A Nanobody Against a RelE/ParE Family Toxin

A helical leucine, set between glutamates and aspartates, was the most distinctive residue of this site on a type II toxin-antitoxin system RelE/ParE family toxin from Sphingomonadales. The binder was a 121-residue nanobody, numbered here sequentially along its chain. All structures and binding outcomes were computed, and none was checked by experiment.

Target sequence: MTKFRLTPEVDSDLEDIADYIIRDNPERALSFVDEVVAKFRVIGERPESFPLVEGLPWPLRSALHGNYRILFEIIDDLPHILRVIHGARDIDSLF

Starting nanobody: QVQLQESGGGLVQAGGSLRLSCAASGRTSGIVAYGWFRQAPGTEREFVAAIWVLRGSTYYADSVKGRFTISIDKAKNTVYLQMNSLKPEDTAVYYCAAHTPDPDLDESRYWGQGTQVTVSS

The predicted pose of the binder on its target:
Amino acid sequence: MTKFRLTPEVDSDLEDIADYIIRDNPERALSFVDEVVAKFRVIGERPESFPLVEGLPWPLRSALHGNYRILFEIIDDLPHILRVIHGARDIDSLF
Amino acid sequence: QVQLQESGGGLVQAGGSLRLSCAASGRTSGIVAYGWFRQAPGTEREFVAAIWVLRGSTYYADSVKGRFTISIDKAKNTVYLQMNSLKPEDTAVYYCAAHTPDPDLDESRYWGQGTQVTVSS
Repeated sequence: MTKFRLTPEVDSDLEDIADYIIRDNPERALSFVDEVVAKFRVIGERPESFPLVEGLPWPLRSALHGNYRILFEIIDDLPHILRVIHGARDIDSLF
Repeated sequence: QVQLQESGGGLVQAGGSLRLSCAASGRTSGIVAYGWFRQAPGTEREFVAAIWVLRGSTYYADSVKGRFTISIDKAKNTVYLQMNSLKPEDTAVYYCAAHTPDPDLDESRYWGQGTQVTVSS
């Protein structure tokens, strides 16, 4: 099984996104979780295939899923999923 | 893995009430959301209700709003669906689902076996 780790902030991020999506389509919030988890597994398989975020002093990487960005870093060959955010958000404000 | 077992289905007259339960076992600590879905013969499985574990936010299909209530007992890892003002159109097999990003599991969504609800006129 391909591996990754999650930070506690990811659970909160997923619920925040669900709160936004559910106003119009409650079932879509649940399928969004399934899709994002599939993307986490892709990141776990080939983490270096995703681009570095420019302008940061450390190697933060970004994977796109729809209008959302999955932010992760690789620590000891293991991707750590840090945040799942809307693509318009300023990354600097998260750290 | 995660195992889900529904219970509480049965035959009830229109206008009546029924409470479904869904007991979760296995690797449950990573579950972020539970849902109830239903399927009548000859139809696709449809969303009924969802609850998010962290903050307890609840969501409903338009067809059940005001009549159904989803809730969770975290200590028992059990999700409930209180169904009031039942209509014949609510007749279906009801399925519990759990959604999890846990990297140590094979799937992100797990299903129960289903429980039959029949609403007679």

In the starting model that leucine, the target's Leu30, lay against the binder's Phe37, Phe47, Ala50 and His99. CDR2 met the target's acidic Glu15, Asp16 and Asp19, while CDR3 reached Asp34, Val37, Arg41 and the N-terminal residues. Each variant was built on the working design, the best so far, and compared with it. All edited residues belong to the binder.

The first variant changed Arg55 to His in CDR2 and Arg109 to Lys in CDR3. Arg55 had formed salt bridges with the target's Glu15, Asp16 and Asp19, and Arg109 with its Asp34. The prediction was greatly reduced binding. Lys109 kept its salt bridge, but His55 made no stable contact. Histidine is shorter and mostly neutral, so it was the likelier cause, although neither edit was tried alone.

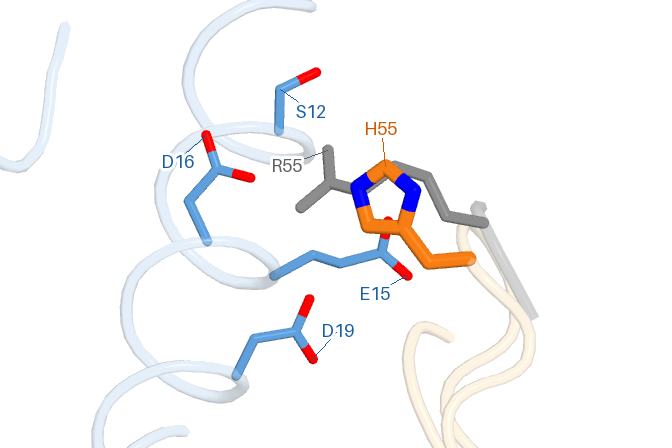
Arg55 to His near the target's Ser12, Glu15, Asp16 and Asp19, with the old side chain gray, the new one orange and target residues blue. The close-ups each come from a single predicted structure, whose polar contacts are dashed; the discussion ignores those that don't recur across predictions.

The next variant paired Pro101 to Trp with Arg109 to Tyr, both in CDR3. The proline had rested on the target's Leu6, and the arginine had paired with Asp34. This binder fell far short of the working design in predicted binding. It could not be placed reliably on the target, so added bulk and lost charge both remained possible causes.

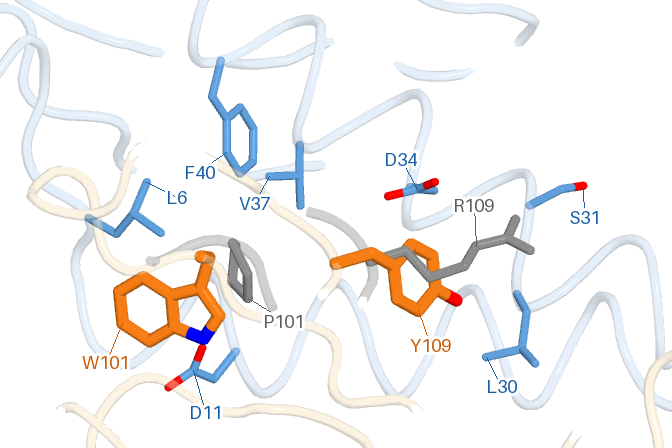
Pro101 to Trp and Arg109 to Tyr, with the target's Leu6, Asp34, Val37 and Phe40.

Arg55 to His was then combined with Pro103 to Arg. Arg55 had held the target's acidic cluster, and Pro103 in CDR3 had lain against its Phe4. The variant was expected to bind far less avidly. No dependable complex emerged. The new arginine evidently did not compensate for the one removed, and it may have done harm beside a hydrophobic partner.

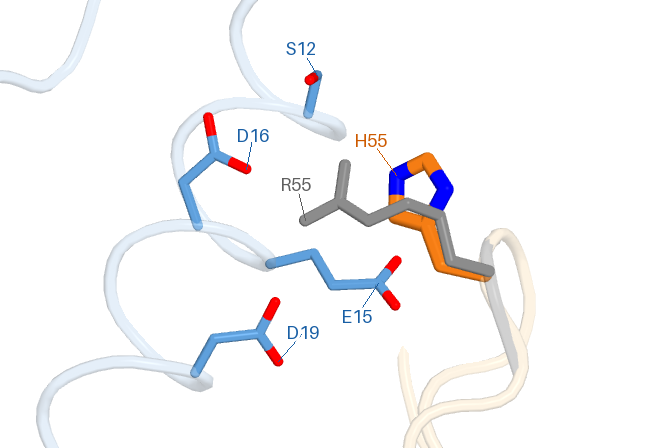
Arg55 to His, laid onto the earlier design's pose, near the target's Glu15, Asp16 and Asp19.

Thr100 to Ser removed a methyl group from a CDR3 residue that only grazed the target's Val37. If tested, the prediction ran, this variant would come out ahead. Serine remained just as marginal a contact, but the binder's Trp52 now also packed on the target's Leu30. The benefit was probably indirect, perhaps from a loop that settled more easily. The edit entered the working design.

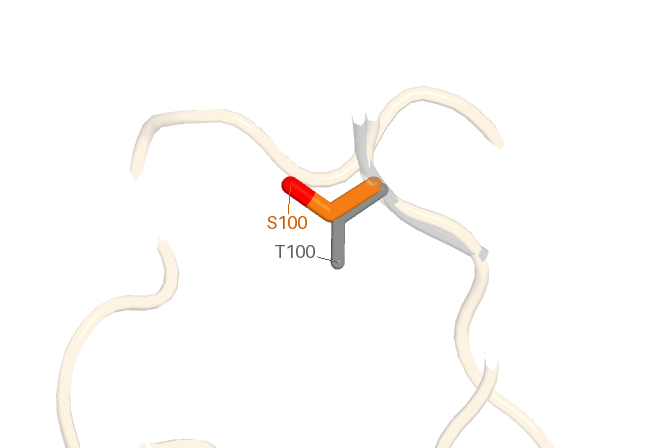
Thr100 to Ser, with no target residue near enough to be drawn.

Pro103 to Leu replaced a ring that now rested on the target's Thr2 and Phe4. Under this edit, predicted binding was much worse, and the model found no convincing arrangement. Leucine is hydrophobic too, so the proline probably supplied something more, such as a compact shape or a restrained backbone.

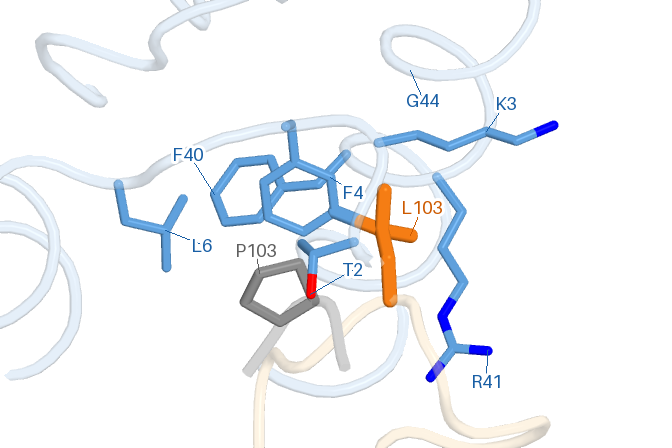
Pro103 to Leu, with the target's Thr2, Phe4, Leu6 and Arg41.

Trp52 to Tyr in CDR2 came with Arg109 to Leu. The tryptophan had covered the target's Glu15, Ala18, Ala29, Leu30 and Val33, and the arginine had paired with Asp34. The computed verdict was a loss for binding. Tyr52 no longer reached Ala29 or Val33, and Leu109 touched Asp34 without a salt bridge. Either a hydroxyl on a largely nonpolar patch or the missing charge could have been responsible.

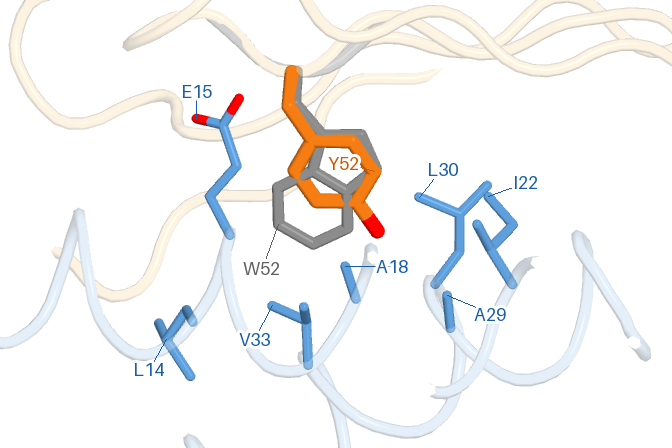
Trp52 to Tyr, with the target's Glu15, Ala18, Ala29, Leu30 and Val33.

Leu105 to Asp altered a CDR3 residue whose backbone hydrogen-bonded to the target's Arg41. The predicted effect was a sharp reduction in binding, and no trustworthy placement was found. An acid near an arginine might seem attractive, but the existing bond had used the main chain, and the leucine side chain may have been supporting the loop.

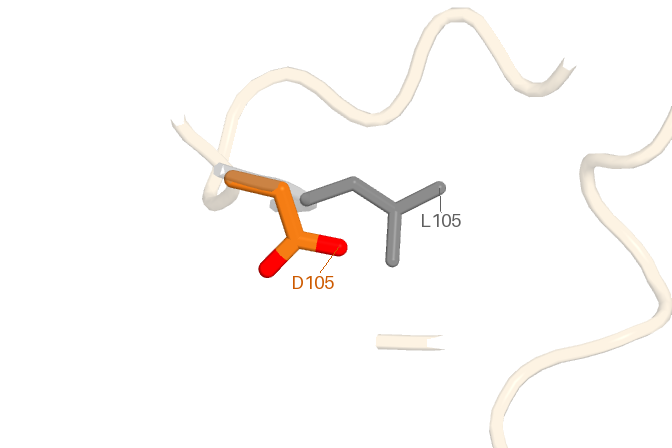
Leu105 to Asp, with no target residue within drawing range.

Val32 to Asp in CDR1 accompanied Pro103 to Phe. Val32 had touched the target's Val33, and Pro103 its Thr2 and Phe4. This binder badly underperformed the working design in modelled binding, and its position on the target was uncertain. A charge against a nonpolar residue and a large ring in place of proline were both plausible liabilities.

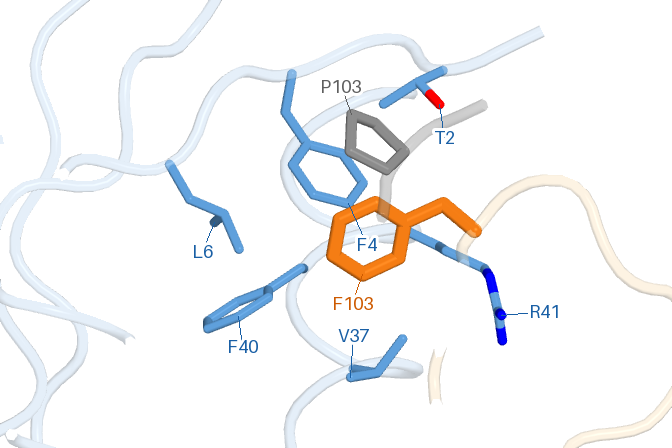
Pro103 to Phe, with the target's Thr2, Phe4, Phe40 and Arg41.

Ser100 to Leu and Leu105 to Val were tried together. The serine had brushed the target's Val37, and the leucine's backbone had bonded to Arg41. The variant was predicted to bind much less avidly. With no reliable complex to inspect, the cause stayed open, though either edit could have reshaped CDR3.

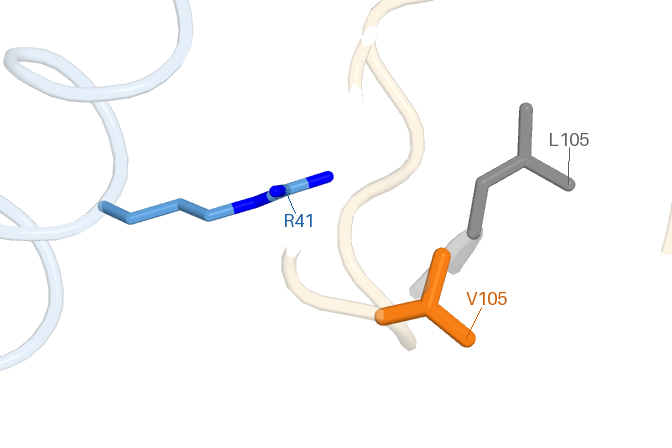
Leu105 to Val, laid onto the earlier design's pose, beside the target's Arg41.

Leu54 to Lys put a positive charge in CDR2 where leucine had packed on the target's Ser12. This variant was expected to come out behind the working design. Lysine hydrogen-bonded to Ser12 but formed no salt bridge, while the binder's Trp52 lost the target's Ala29 and Tyr59 lost Pro26. The new bond apparently did not repay the lost packing.

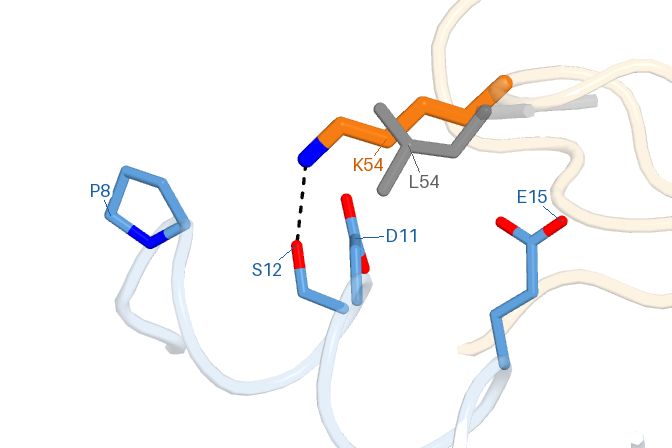
Leu54 to Lys, with the target's Pro8, Asp11, Ser12 and Glu15.

Leu105 to Ile exchanged one isomer for another at the residue bonded through its backbone to the target's Arg41. Under this edit, computed binding was far worse. The hydrogen bond survived, so the contacts did not explain the result. Since aspartate and valine had also appeared in poor variants, the loop may have depended on leucine's particular shape.

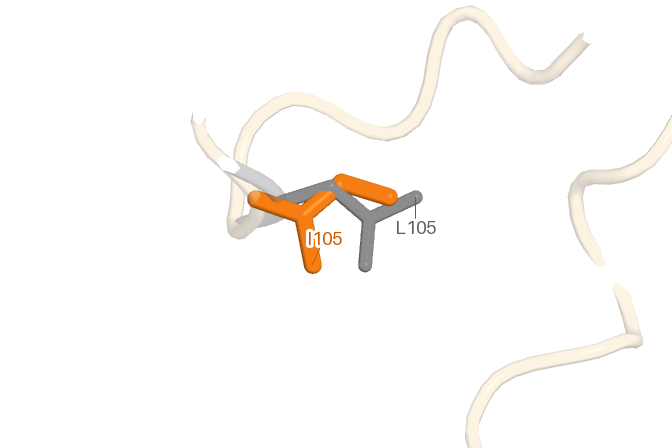
Leu105 to Ile, with no target residue close enough to appear.

Trp52 to Ile was paired with Leu54 to Tyr. The tryptophan had spanned the target's surface from Glu15 to Val33, and the leucine had touched Ser12. The prediction made this pair a heavy loser for binding, with no credible docked arrangement. Isoleucine probably could not cover what a flat ring had, but the tyrosine may have contributed too.

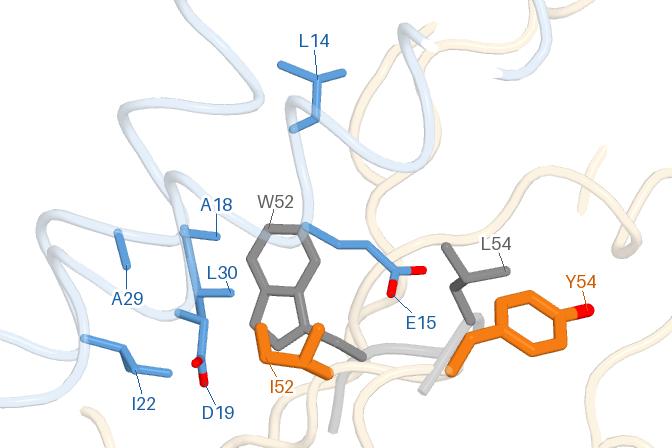
Trp52 to Ile and Leu54 to Tyr, with the target's Glu15, Ala18, Ala29 and Leu30.

Ala50 to Val enlarged a CDR2 residue lying directly on the target's Leu30. The predicted call was reduced binding. Valine still touched Leu30, and the binder's Phe47 gained a backbone hydrogen bond to the target's Glu27. However, Trp52 lost Ala29 and Leu30, and Phe37 lost Glu27. The extra bulk seemed to prop its neighbours away from the target.

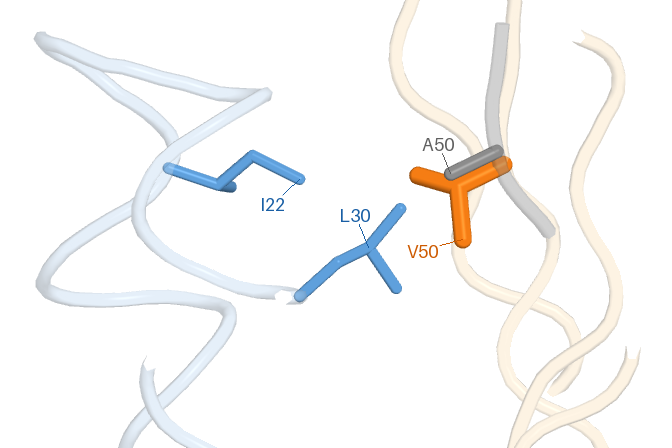
Ala50 to Val, with the target's Ile22 and Leu30.

Leu54 to Val shortened the side chain that packed on the target's Ser12. This binder performed far below the working design in predicted binding. Valine left Ser12 and only skimmed Glu15, and the binder's Trp52 and Phe37 again gave up packing contacts. Together with the lysine result, this suggested that leucine helped seat CDR2 as a whole.

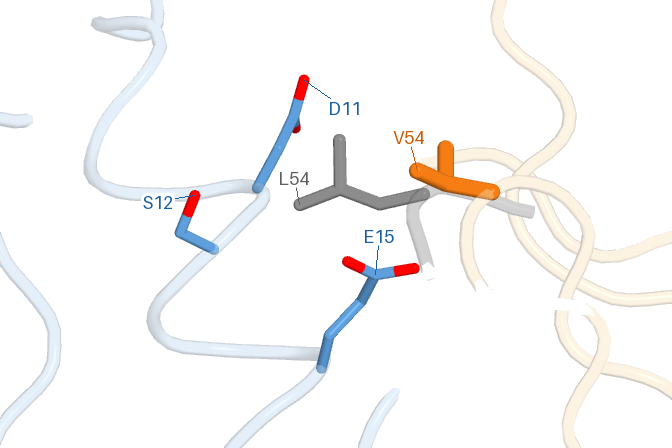
Leu54 to Val, with the target's Asp11, Ser12 and Glu15.

Trp52 to Phe came with Asp106 to Pro in CDR3. The tryptophan had covered the patch around the target's Ala18 and Val33, and the aspartate's backbone had bonded to Arg41. The variant was predicted to bind more avidly. Phe52 kept the tryptophan's partners except Leu30, while Pro106 made only glancing contact with Arg41. The binder's Leu54 gained the target's Asp11 and Ser57 engaged Glu15 more closely, although Arg55 lost its salt bridge to Glu15. A smaller nonpolar ring may have let CDR2 settle, or proline may have stiffened CDR3. Their shares were unknown, and both were carried forward.

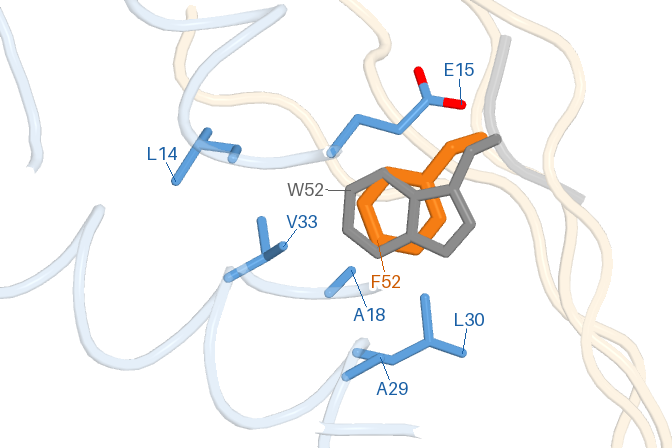
Trp52 to Phe, with the target's Glu15, Ala18, Ala29, Leu30 and Val33.

Pro103 to Ala trimmed the residue resting on the target's Thr2 and Phe4. In a test, this variant would be expected to trail the working design. Alanine kept Phe4 but lost Thr2, and the binder's Glu107 lost a backbone hydrogen bond to Arg41. The penalty was milder than with larger replacements, consistent with a position that favored both small size and proline's rigidity.

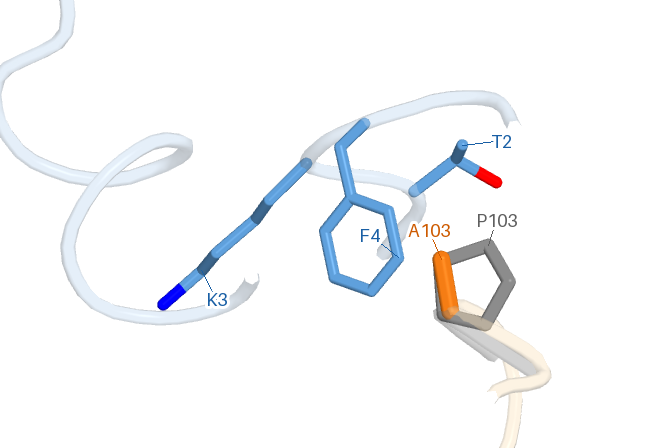
Pro103 to Ala, with the target's Thr2, Lys3 and Phe4.

Gly35 to Ala in CDR1 was combined with Ser57 to Arg in CDR2. The glycine had scarcely met the target's Leu30, while the serine hydrogen-bonded to Glu15 and Asp19. With these edits, modelled binding was worse. Ala35 stayed marginal. Arg57 formed a salt bridge with Asp19 but abandoned Glu15, and the binder's Phe52 lost Ala29 and Val33. Although Arg55 regained its salt bridge to Glu15, the added charge pairs apparently did not offset the disturbance from one or both edits.

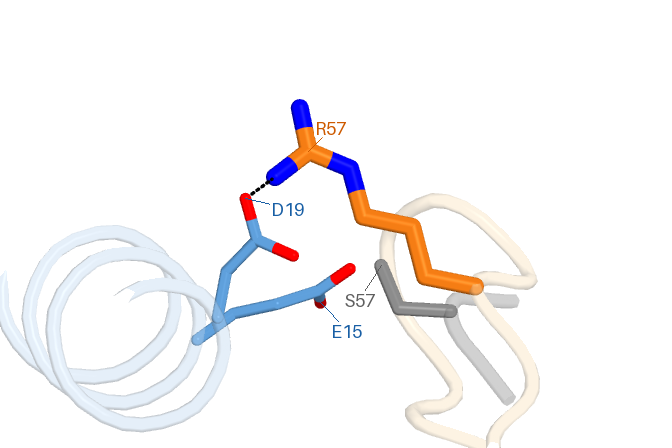
Ser57 to Arg, with the target's Glu15 and Asp19.

Tyr59 to Asp removed a ring at the edge of CDR2 that packed on the target's Ala18, Asp19 and Ile22 and hydrogen-bonded to Asp19. The computed verdict was roughly neutral for binding. Asp59 instead touched Ile22 and Pro26 and bonded to the backbone of Glu27. The tyrosine thus seemed replaceable despite its contacts, but it stayed in the working design.

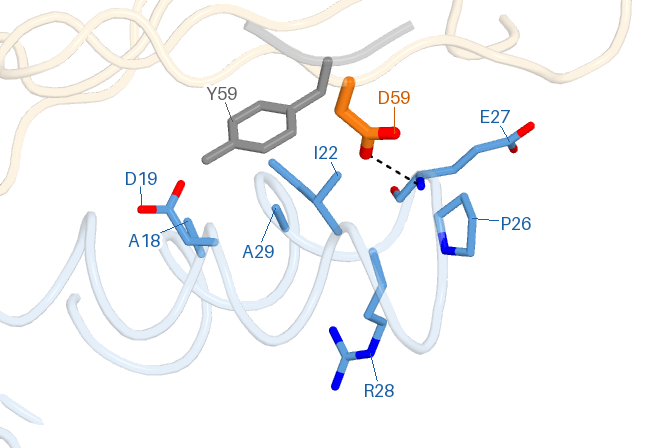
Tyr59 to Asp, with the target's Asp19, Ile22, Pro26 and Glu27.

Tyr59 to Gly was paired with Pro101 to Thr. The tyrosine had lain against the target's Ala18, Asp19 and Ile22, and the proline against Leu6 and Phe40. The prediction was enhanced binding. Gly59 hardly reached the target, and Thr101 packed on Val37. The binder's Phe52 gained Ile22, Val32 regained Val33, and Leu54 traded its Asp11 contact for a backbone bond to Glu15. Removing the tyrosine may have made room for Phe52, or threonine may have repositioned CDR3. Neither edit was isolated, and both were kept.

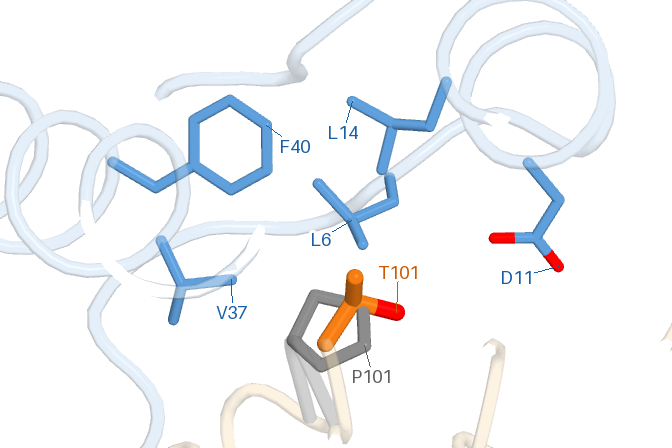
Pro101 to Thr, with the target's Leu6, Val37 and Phe40.

That variant was the best overall, carrying Trp52 to Phe, Tyr59 to Gly, Thr100 to Ser, Pro101 to Thr and Asp106 to Pro. Its interface was modelled with confidence, and its predicted binding was far better than that of the starting nanobody.

Final nanobody: QVQLQESGGGLVQAGGSLRLSCAASGRTSGIVAYGWFRQAPGTEREFVAAIFVLRGSTGYADSVKGRFTISIDKAKNTVYLQMNSLKPEDTAVYYCAAHSTDPDLPESRYWGQGTQVTVSS

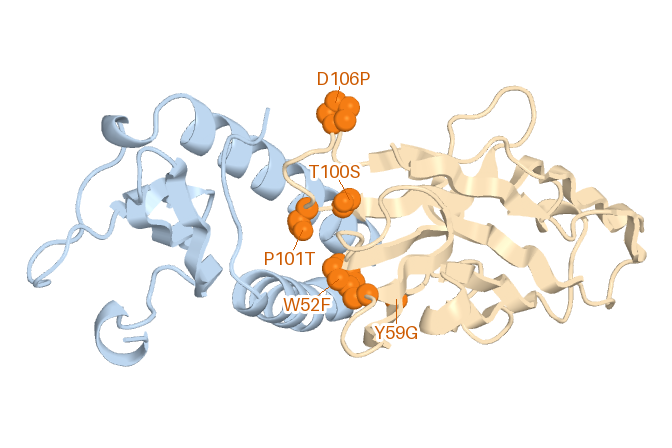
The final complex, with the target pale blue, the binder pale orange and side chains that differ from the start as orange spheres.

For this target, the predictions favored close nonpolar packing bordered by well-placed polar groups. The target's Leu30 was best met by the binder's Phe37, Phe47, His99 and a small Ala50, with a nonpolar aromatic ring at position 52 extending over the target's Ala18, Ile22, Ala29 and Val33. The acidic cluster of Glu15, Asp16 and Asp19 suited the binder's Arg55 and a small hydrogen-bonding Ser57, with Leu54 alongside on the target's Ser12. The binder's His99, Ser108 and Arg109 served the target's Asp34, although the arginine was never changed alone.

In CDR3 the predictions favored serine at 100, proline at 103 against the target's Thr2 and Phe4, and leucine at 105 with its backbone on Arg41. Thr101 and Pro106 belonged to favorable pairs of edits, and position 59 did not need a large side chain. They argued against extra bulk at 50 or 103, against replacing Leu54 or Leu105 even with close relatives, and against giving up Arg55 or adding positive charge merely because the target's surface was acidic.